Client: The target is a PPOX class F420-dependent oxidoreductase from Actinomycetes, with this sequence: MAALSASAHELIDGTNFATLATIQPDGQPQLSVVWVTREGDDVLISTLEGRRKHLNVARDPRVTLLIHPLGNAYSYLEIRGTATQSPEGGRELIDALSVKYTGEPYSADKPGDVRVVVRVTPERVVERN

The starting minibinder is: GNFNEGNLPGADRKELKKLRREFKRVRKALVDEVEKQMDDDTAEQAILLILSIQTKNMSPSQVRSAIRQLRRQLRQVKRTGTVSFQVLFQLIMQ

Co-folded model of the target and the binder:
Amino acid sequence: MAALSASAHELIDGTNFATLATIQPDGQPQLSVVWVTREGDDVLISTLEGRRKHLNVARDPRVTLLIHPLGNAYSYLEIRGTATQSPEGGRELIDALSVKYTGEPYSADKPGDVRVVVRVTPERVVERN
Amino acid sequence: GNFNEGNLPGADRKELKKLRREFKRVRKALVDEVEKQMDDDTAEQAILLILSIQTKNMSPSQVRSAIRQLRRQLRQVKRTGTVSFQVLFQLIMQ
Repeated sequence: MAALSASAHELIDGTNFATLATIQPDGQPQLSVVWVTREGDDVLISTLEGRRKHLNVARDPRVTLLIHPLGNAYSYLEIRGTATQSPEGGRELIDALSVKYTGEPYSADKPGDVRVVVRVTPERVVERN
Repeated sequence: GNFNEGNLPGADRKELKKLRREFKRVRKALVDEVEKQMDDDTAEQAILLILSIQTKNMSPSQVRSAIRQLRRQLRQVKRTGTVSFQVLFQLIMQ
């Protein structure tokens, strides 16, 4: 496990976007842009059951996150870690993320959608300022 | 971004509130069309950007401009099945 610095916390706590890399069945990375928050040093991401990133993590829990301050490509936080997934707290998380990024609870889900908490435990951390 | 609505006269605050409601309606319509037209993974990415556009720091003229741009994106998605991520990101950064 790797500890996150105060500056890493600030980056995750802000309204910056993260790129999440997950591993495809053939080993090729699959990238997507995500909202992030944290509990302590764990990074939390919301997805839907059945999405590519959900399926990839279920098969291979290794993930990488890359986060830039908004508008600054030369500063970044890279986190390599292992993800766990659970539907427990999934609605609460997507609503909290939506309030953080948009000011309102999340309204785009359809009946039958199952929100999944993806919890990333950091194992290696790189910061560049 | 630097607009502070607290300094508006009451009639202008009422107009801003009306514009924000219209913005939310157009944003919802765009989300719905993106979900209809695009594959699940691409739609998820577009929806993340669309929902990240906030009006709390926009002046009334900025909100009106954002509504026009979202309506253009809605027409584009209906016609082509695609949305401009560049336009969405520019709206986020305002």

Consultant: Every structure and binding outcome here is computed, with no experimental measurement behind it.

Client: If M93I were made, would you expect a stronger or weaker binder?

Consultant: Neither; the prediction is comparable to before. In the binder's fourth helix, Ile93 rests against the target's Leu70 just as Met93 does, so either hydrophobic side chain seems to serve. The starting sequence remains the working design.

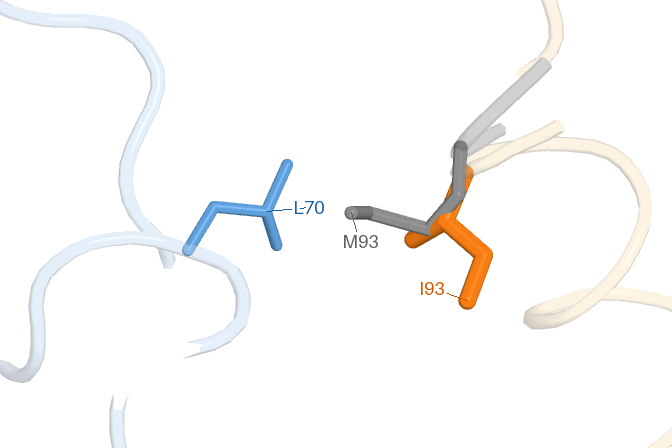
M93I beside the target's Leu70, with the old side chain gray, the new one orange and target residues blue. In every panel, a dashed line is a polar contact in that particular model; the text follows the consensus of the predictions, so the two can differ.

Client: Is R27Q/F89Y deleterious to binding?

Consultant: No, it is predicted to be advantageous, and this mutant becomes the working design. The contacts don't explain why. Position 27, in the binder's first helix, has no lasting target contact as Arg or Gln. In the fourth helix, Tyr89 gives up Phe89's packing against the target's Leu70, and elsewhere the binder's Leu48 loses touch with the target's Phe17.

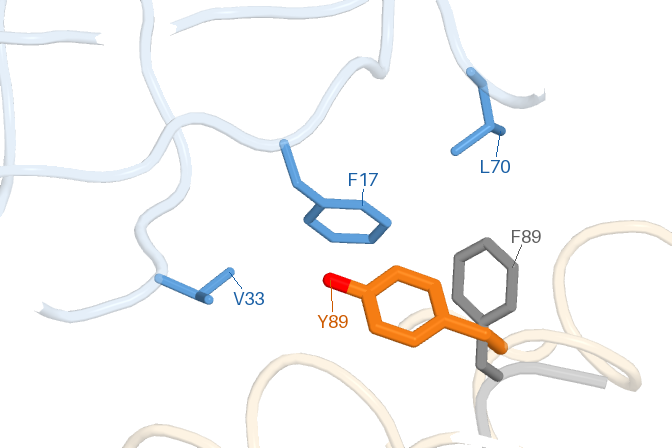
F89Y with the target's Phe17, Val33 and Leu70.

Client: Briefly: L48S and binding?

Consultant: Impairs it, by prediction. Leu48, in the binder's second helix, lies against the target's Val34 and Trp35, while serine reaches only Trp35. A small polar side chain probably covers this hydrophobic patch too poorly.

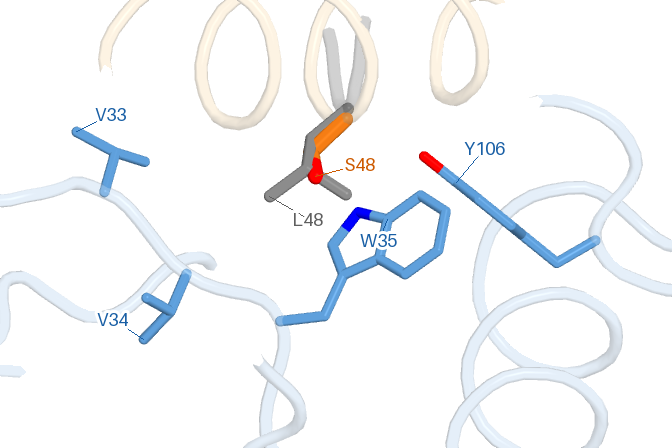
L48S with the target's Val33, Val34, Trp35 and Tyr106.

Client: I need a binder at least as good as the working design. Does D40N/Q45L clear that bar?

Consultant: No, it is predicted to fall short. Both swaps are in the second helix. Asn40 still touches the target's Arg51 but lacks Asp40's backbone hydrogen bond to it. Leu45 stays against the target's Val33, but cannot make Gln45's hydrogen bond to that backbone and leaves Ser32. The binder's Asp41 also loses its bond to the target's Arg52 backbone. These losses may add up, though neither swap can be blamed alone.

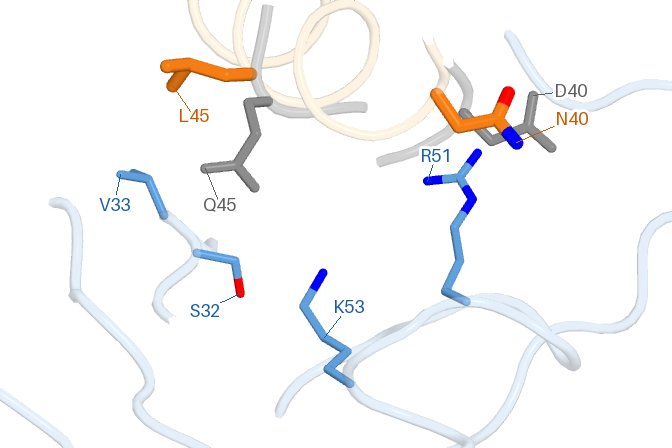
Q45L and D40N with the target's Ser32, Val33, Arg51 and Lys53.

Client: Would Q45H/I92Q make a stronger or weaker binder?

Consultant: Neither, as modelled, so the working design stands. His45 retains only the packing on the target's Val33, and Gln92, in the fourth helix, drops Ile92's contact with the target's Phe17. Hydrogen bonds from the binder's Asp41 and Ser52 go too. The contacts leave it unclear why so many losses are tolerated.

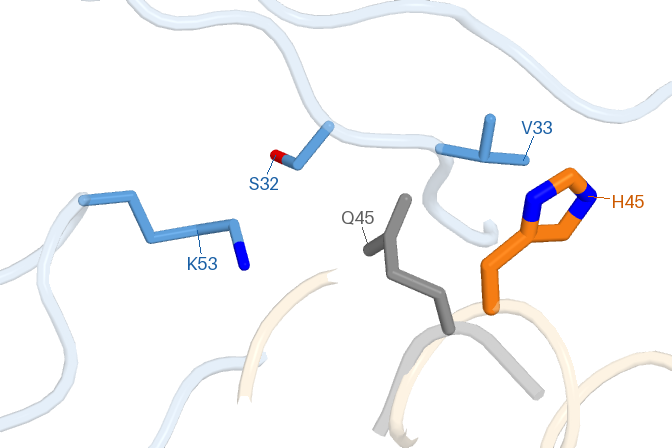
Q45H with the target's Ser32, Val33 and Lys53.

Client: Does D41E/L48F harm binding?

Consultant: No, it is predicted to be neutral, and it isn't adopted. Glu41 trades Asp41's bond to the target's Arg52 backbone for a salt bridge with the target's Lys53, which the binder's Glu44 loses. Phe48 keeps the target's Trp35, leaves Val34 and reaches Ile94 and Tyr106. The binder's Ile47 gains contact with that tyrosine, while its Glu44 comes near the target's like-charged Asp109. Gains and losses plausibly cancel.

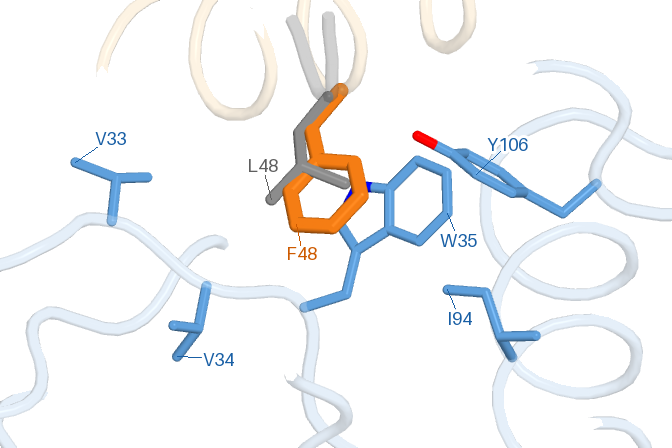
L48F with the target's Val33, Val34, Trp35, Ile94 and Tyr106.

Client: In short, what does D41N/L51V do to binding?

Consultant: It is predicted to impair it. Uncharged Asn41 loses the bond to the target's Arg52 backbone and only grazes Gln30, Ser32 and Arg51. Further along the second helix, the shorter Val51 touches the target's Trp35 instead of Tyr106, Leu51's partner. Either the lost charge or the shorter reach could be responsible.

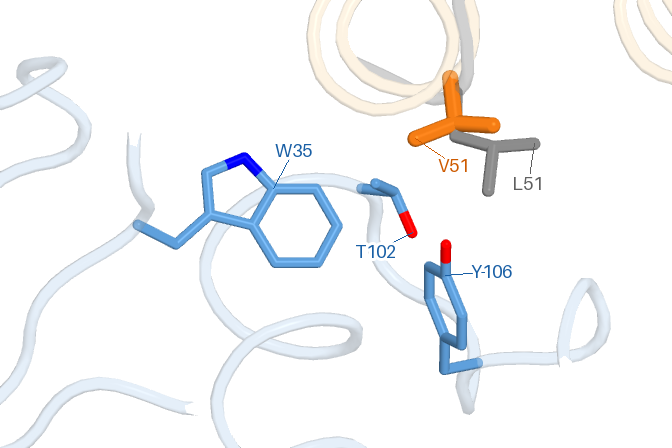
L51V with the target's Trp35, Thr102 and Tyr106.

Client: Does S52L at least match the working design?

Consultant: No, it is predicted to fall far short. Ser52, in the binder's second helix, sits against the target's Phe17 and hydrogen-bonds to Trp35. With leucine, no reliable bound arrangement emerges. Leucine has no hydroxyl and is probably too bulky for this spot.

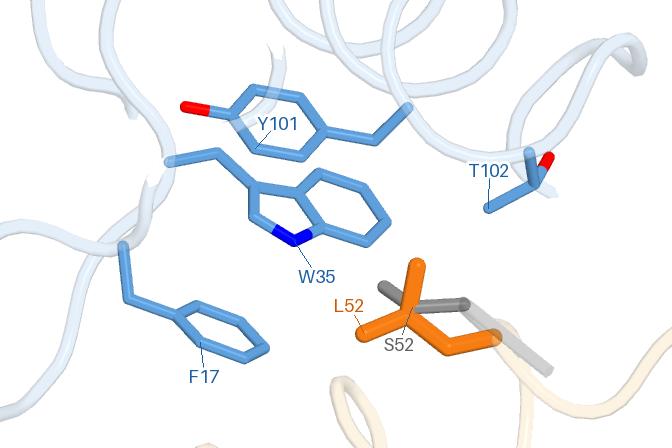
S52L with the target's Phe17, Trp35, Tyr101 and Thr102.

Client: Would you call E44S/I92M a stronger or weaker binder?

Consultant: Much weaker, in the prediction, with no trustworthy placement on the target. The binder's Glu44 forms salt bridges with the target's Arg51 and Lys53, which a short, neutral serine cannot replace. That is a plausible cause, but the binder's Ile92, against the target's Phe17, changes too.

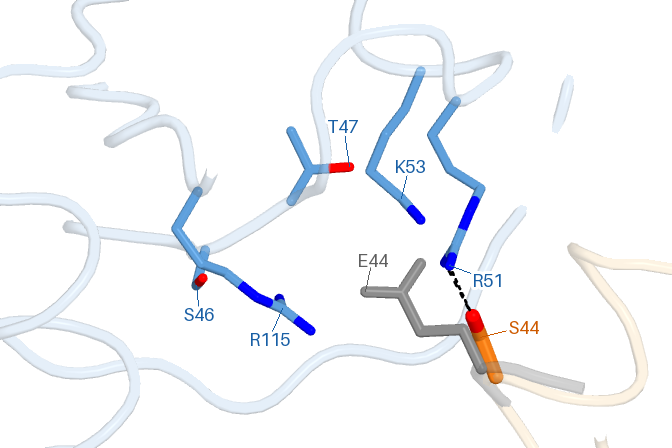
E44S with the target's Ser46, Thr47, Arg51, Lys53 and Arg115.

Client: Is D40E/D41F deleterious?

Consultant: Yes, it is predicted to be. Glu40 exchanges a backbone hydrogen bond to the target's Arg51 for a salt bridge. Phe41 leans on the target's Ser32 and loses the bond to the Arg52 backbone. The binder's Leu48 and Leu51 even gain hydrophobic contacts, but these apparently don't make up for the lost hydrogen bonds or the aromatic ring in polar surroundings.

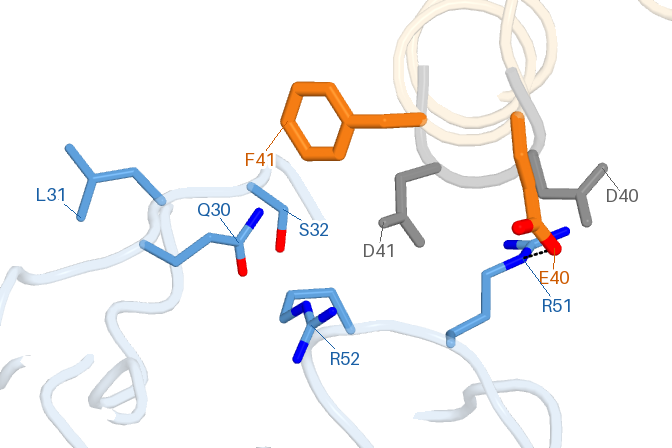
D41F and D40E with the target's Gln30, Leu31, Ser32, Arg51 and Arg52.

Client: Briefly: K24R/L48D and binding?

Consultant: Impairs it, as computed. In the first helix, Arg24 keeps the positive charge but not Lys24's salt bridge to the target's Glu104. Asp48 loses the target's Val34 and puts a charge against Trp35, which is likely unfavorable. The binder's Glu44 gains a hydrogen bond to the target's Thr47, evidently not enough to compensate.

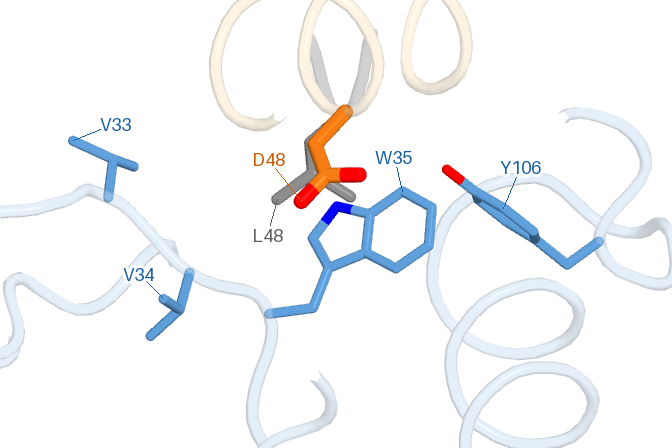
L48D with the target's Val33, Val34, Trp35 and Tyr106.

Client: With the working design as the bar, does E35Q/D40K clear it?

Consultant: Yes, it is predicted to surpass it, and becomes the new working design. Gln35, in the first helix, keeps Glu35's contact with the target's Lys110 and adds a hydrogen bond to the Ala108 backbone. Lys40 still lies against the target's Arg51, though without the backbone bond and now with a like charge. The binder's Ile47 also meets the target's Tyr106. The new contacts may outweigh the repulsion, but the credit belongs to the pair.

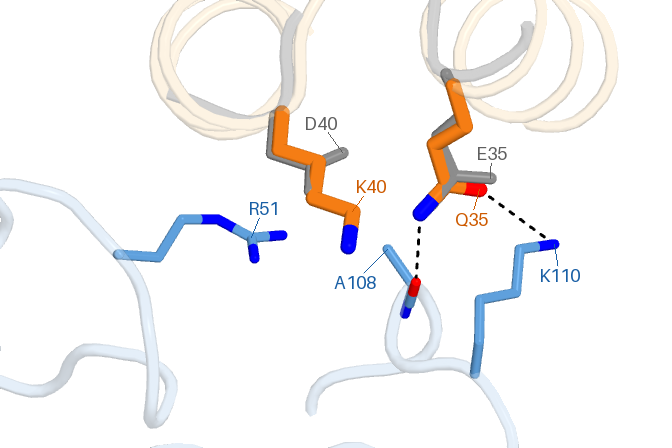
E35Q and D40K with the target's Arg51, Ala108 and Lys110.

Client: If E44N were made, would the binder be stronger or weaker?

Consultant: Weaker, by prediction. Asn44 touches the target's Arg51 but forms neither of Glu44's salt bridges to Arg51 and Lys53. Other contacts shift, with the binder's Lys40 and Asp41 pairing with the target's Asp113 and Arg51 respectively, yet this doesn't rescue it. As a lone swap, it suggests that glutamate's charge and reach matter here.

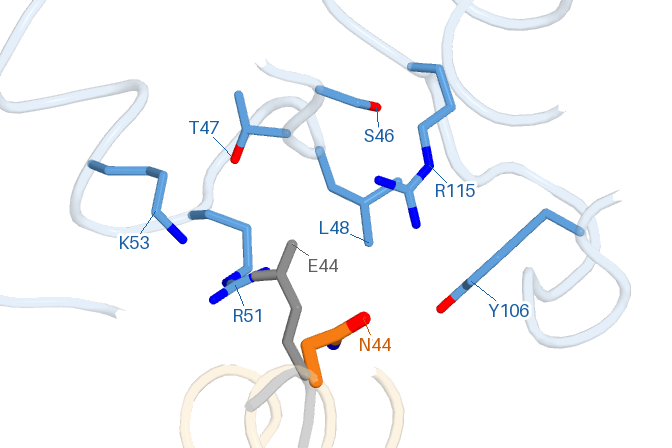
E44N with the target's Ser46, Thr47, Leu48, Arg51, Lys53, Tyr106 and Arg115.

Client: Is L49P/I92D deleterious to binding?

Consultant: Yes, the prediction says so. The binder's Leu49 and Ile92 both press on the target's Phe17, whereas Pro49 and Asp92 hardly reach it. The binder's Ile47 also leaves the target's Tyr106. Proline may distort the second helix, and aspartate is a poor partner for an aromatic ring.

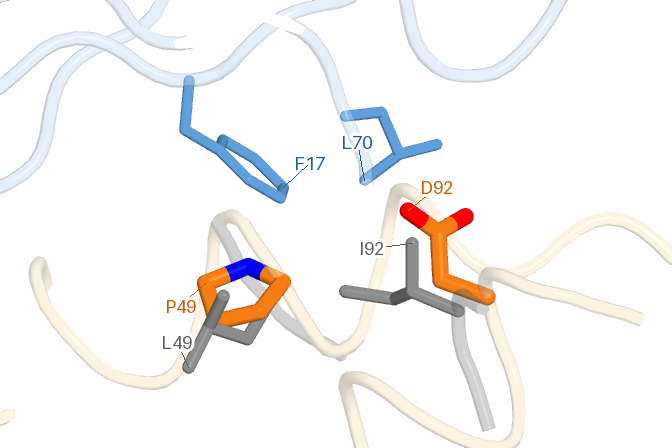
I92D and L49P with the target's Phe17 and Leu70.

Client: K24L/I92F and binding?

Consultant: Predicted to impair it. Leu24 cannot form Lys24's salt bridge with the target's Glu104. Phe92 keeps the target's Phe17 and adds Leu70, but the binder's Tyr89, which touches Leu70 in the current working design, loses that contact. The missing salt bridge may be the cost, although the larger ring could contribute.

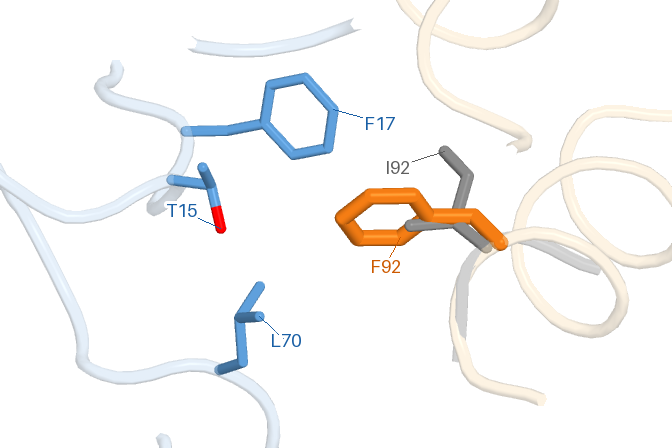
I92F with the target's Thr15, Phe17 and Leu70.

Client: I need something no worse than the working design. Does Q35A/E44G qualify?

Consultant: No, it is predicted to miss by a wide margin, with no dependable bound structure. Ala35 lacks the amide that bonds to the target's Ala108 backbone. Gly44 has no side chain to offer the target's Arg51 and Lys53, and may also loosen the binder's helix.

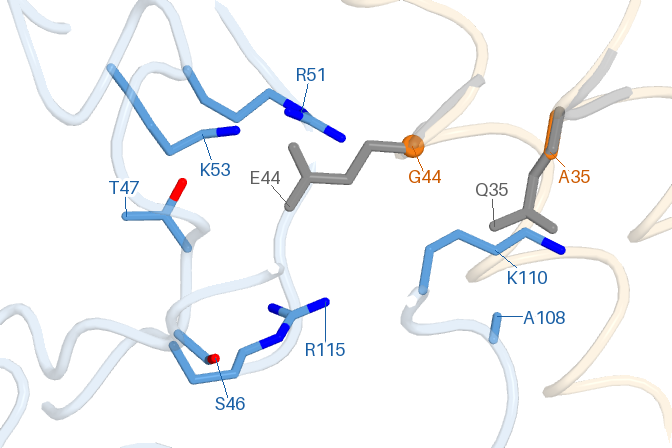
E44G and Q35A, laid onto the earlier design's pose, with the target's Ser46, Thr47, Arg51, Lys53, Ala108, Lys110 and Arg115.

Client: Would S52T give a stronger or weaker binder?

Consultant: Neither; it is modelled as comparable, so Ser52 stays. Threonine preserves both the contact with the target's Phe17 and the hydrogen bond to Trp35. Set beside the leucine mutant, this suggests the site suits a small side chain with a hydroxyl.

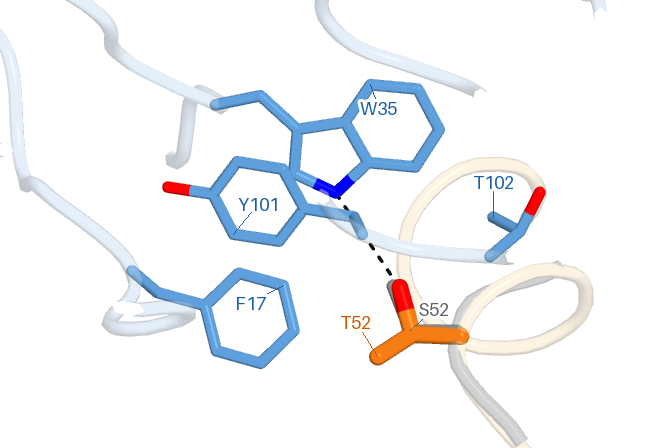
S52T with the target's Phe17, Trp35, Tyr101 and Thr102.

Client: Does E44Y/Y89F hurt binding?

Consultant: Yes, severely in the prediction, and no convincing complex forms. Tyr44 puts a bulky neutral ring where glutamate pairs with the target's Arg51 and Lys53. Phe89, replacing a tyrosine against the target's Leu70, merely restores the starting residue, so position 44 is the likelier cause.

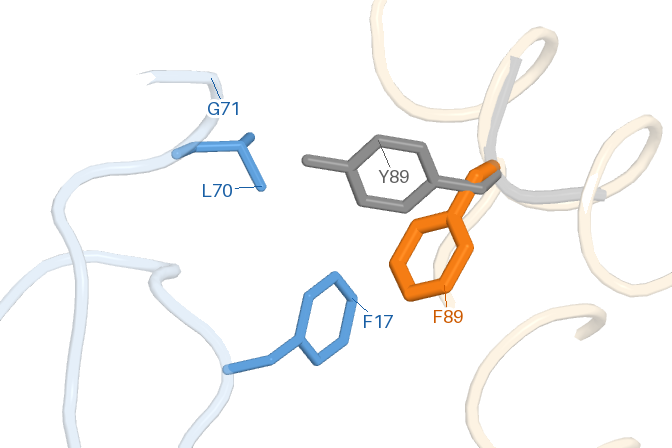
Y89F, laid onto the earlier design's pose, with the target's Phe17, Leu70 and Gly71.

Client: Briefly: I47V and binding?

Consultant: It is predicted to improve it greatly, and this mutant becomes the working design. In the second helix, Val47 keeps Ile47's contact with the target's Tyr106 but leaves Ala108. The binder's Glu44 gains a hydrogen bond to the target's Thr47 and packing against Arg51, while the binder's Asp41 settles against the target's Arg52. Removing one carbon may let the helix seat more closely.

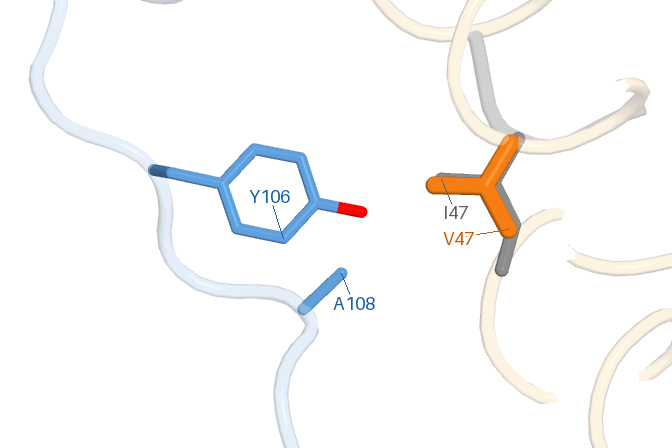
I47V with the target's Tyr106 and Ala108.

Client: Which design is best overall?

Consultant: The one carrying R27Q/E35Q/D40K/I47V/F89Y. It is predicted to bind far better than the start, with a confidently modelled interface: GNFNEGNLPGADRKELKKLRREFKRVQKALVDEVQKQMDKDTAEQAVLLILSIQTKNMSPSQVRSAIRQLRRQLRQVKRTGTVSFQVLYQLIMQ

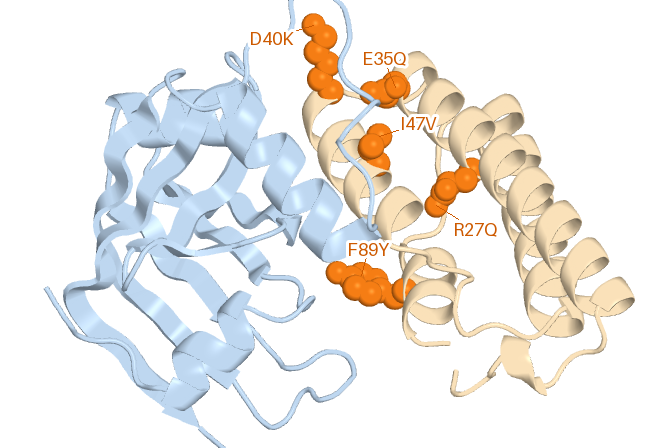
The whole final complex, with the target pale blue, the binder pale orange and side chains that differ from the start as orange spheres.

Client: What does this target want from a binder?

Consultant: The predictions favor an interface carried mainly by the binder's second helix. They favor Glu44 facing the target's Arg51 and Lys53, a sizeable hydrophobic residue at 48 against Trp35, serine or threonine at 52 beside Phe17 and Trp35, and valine rather than isoleucine at 47 against Tyr106.

Paired swaps give less certain support for an acid at binder position 41, Gln35 together with Lys40, Gln27 together with Tyr89, Lys24 opposite the target's Glu104, and leucines at 49 and 51 against the target's aromatic rings. The binder's Gln45 and Ile92 can be replaced together by histidine and glutamine, and position 93 accepts methionine or isoleucine.

The predictions argue against removing the binder's Glu44, placing a small polar or charged residue at 48, or putting bulk at 52, and more tentatively against proline within the second helix.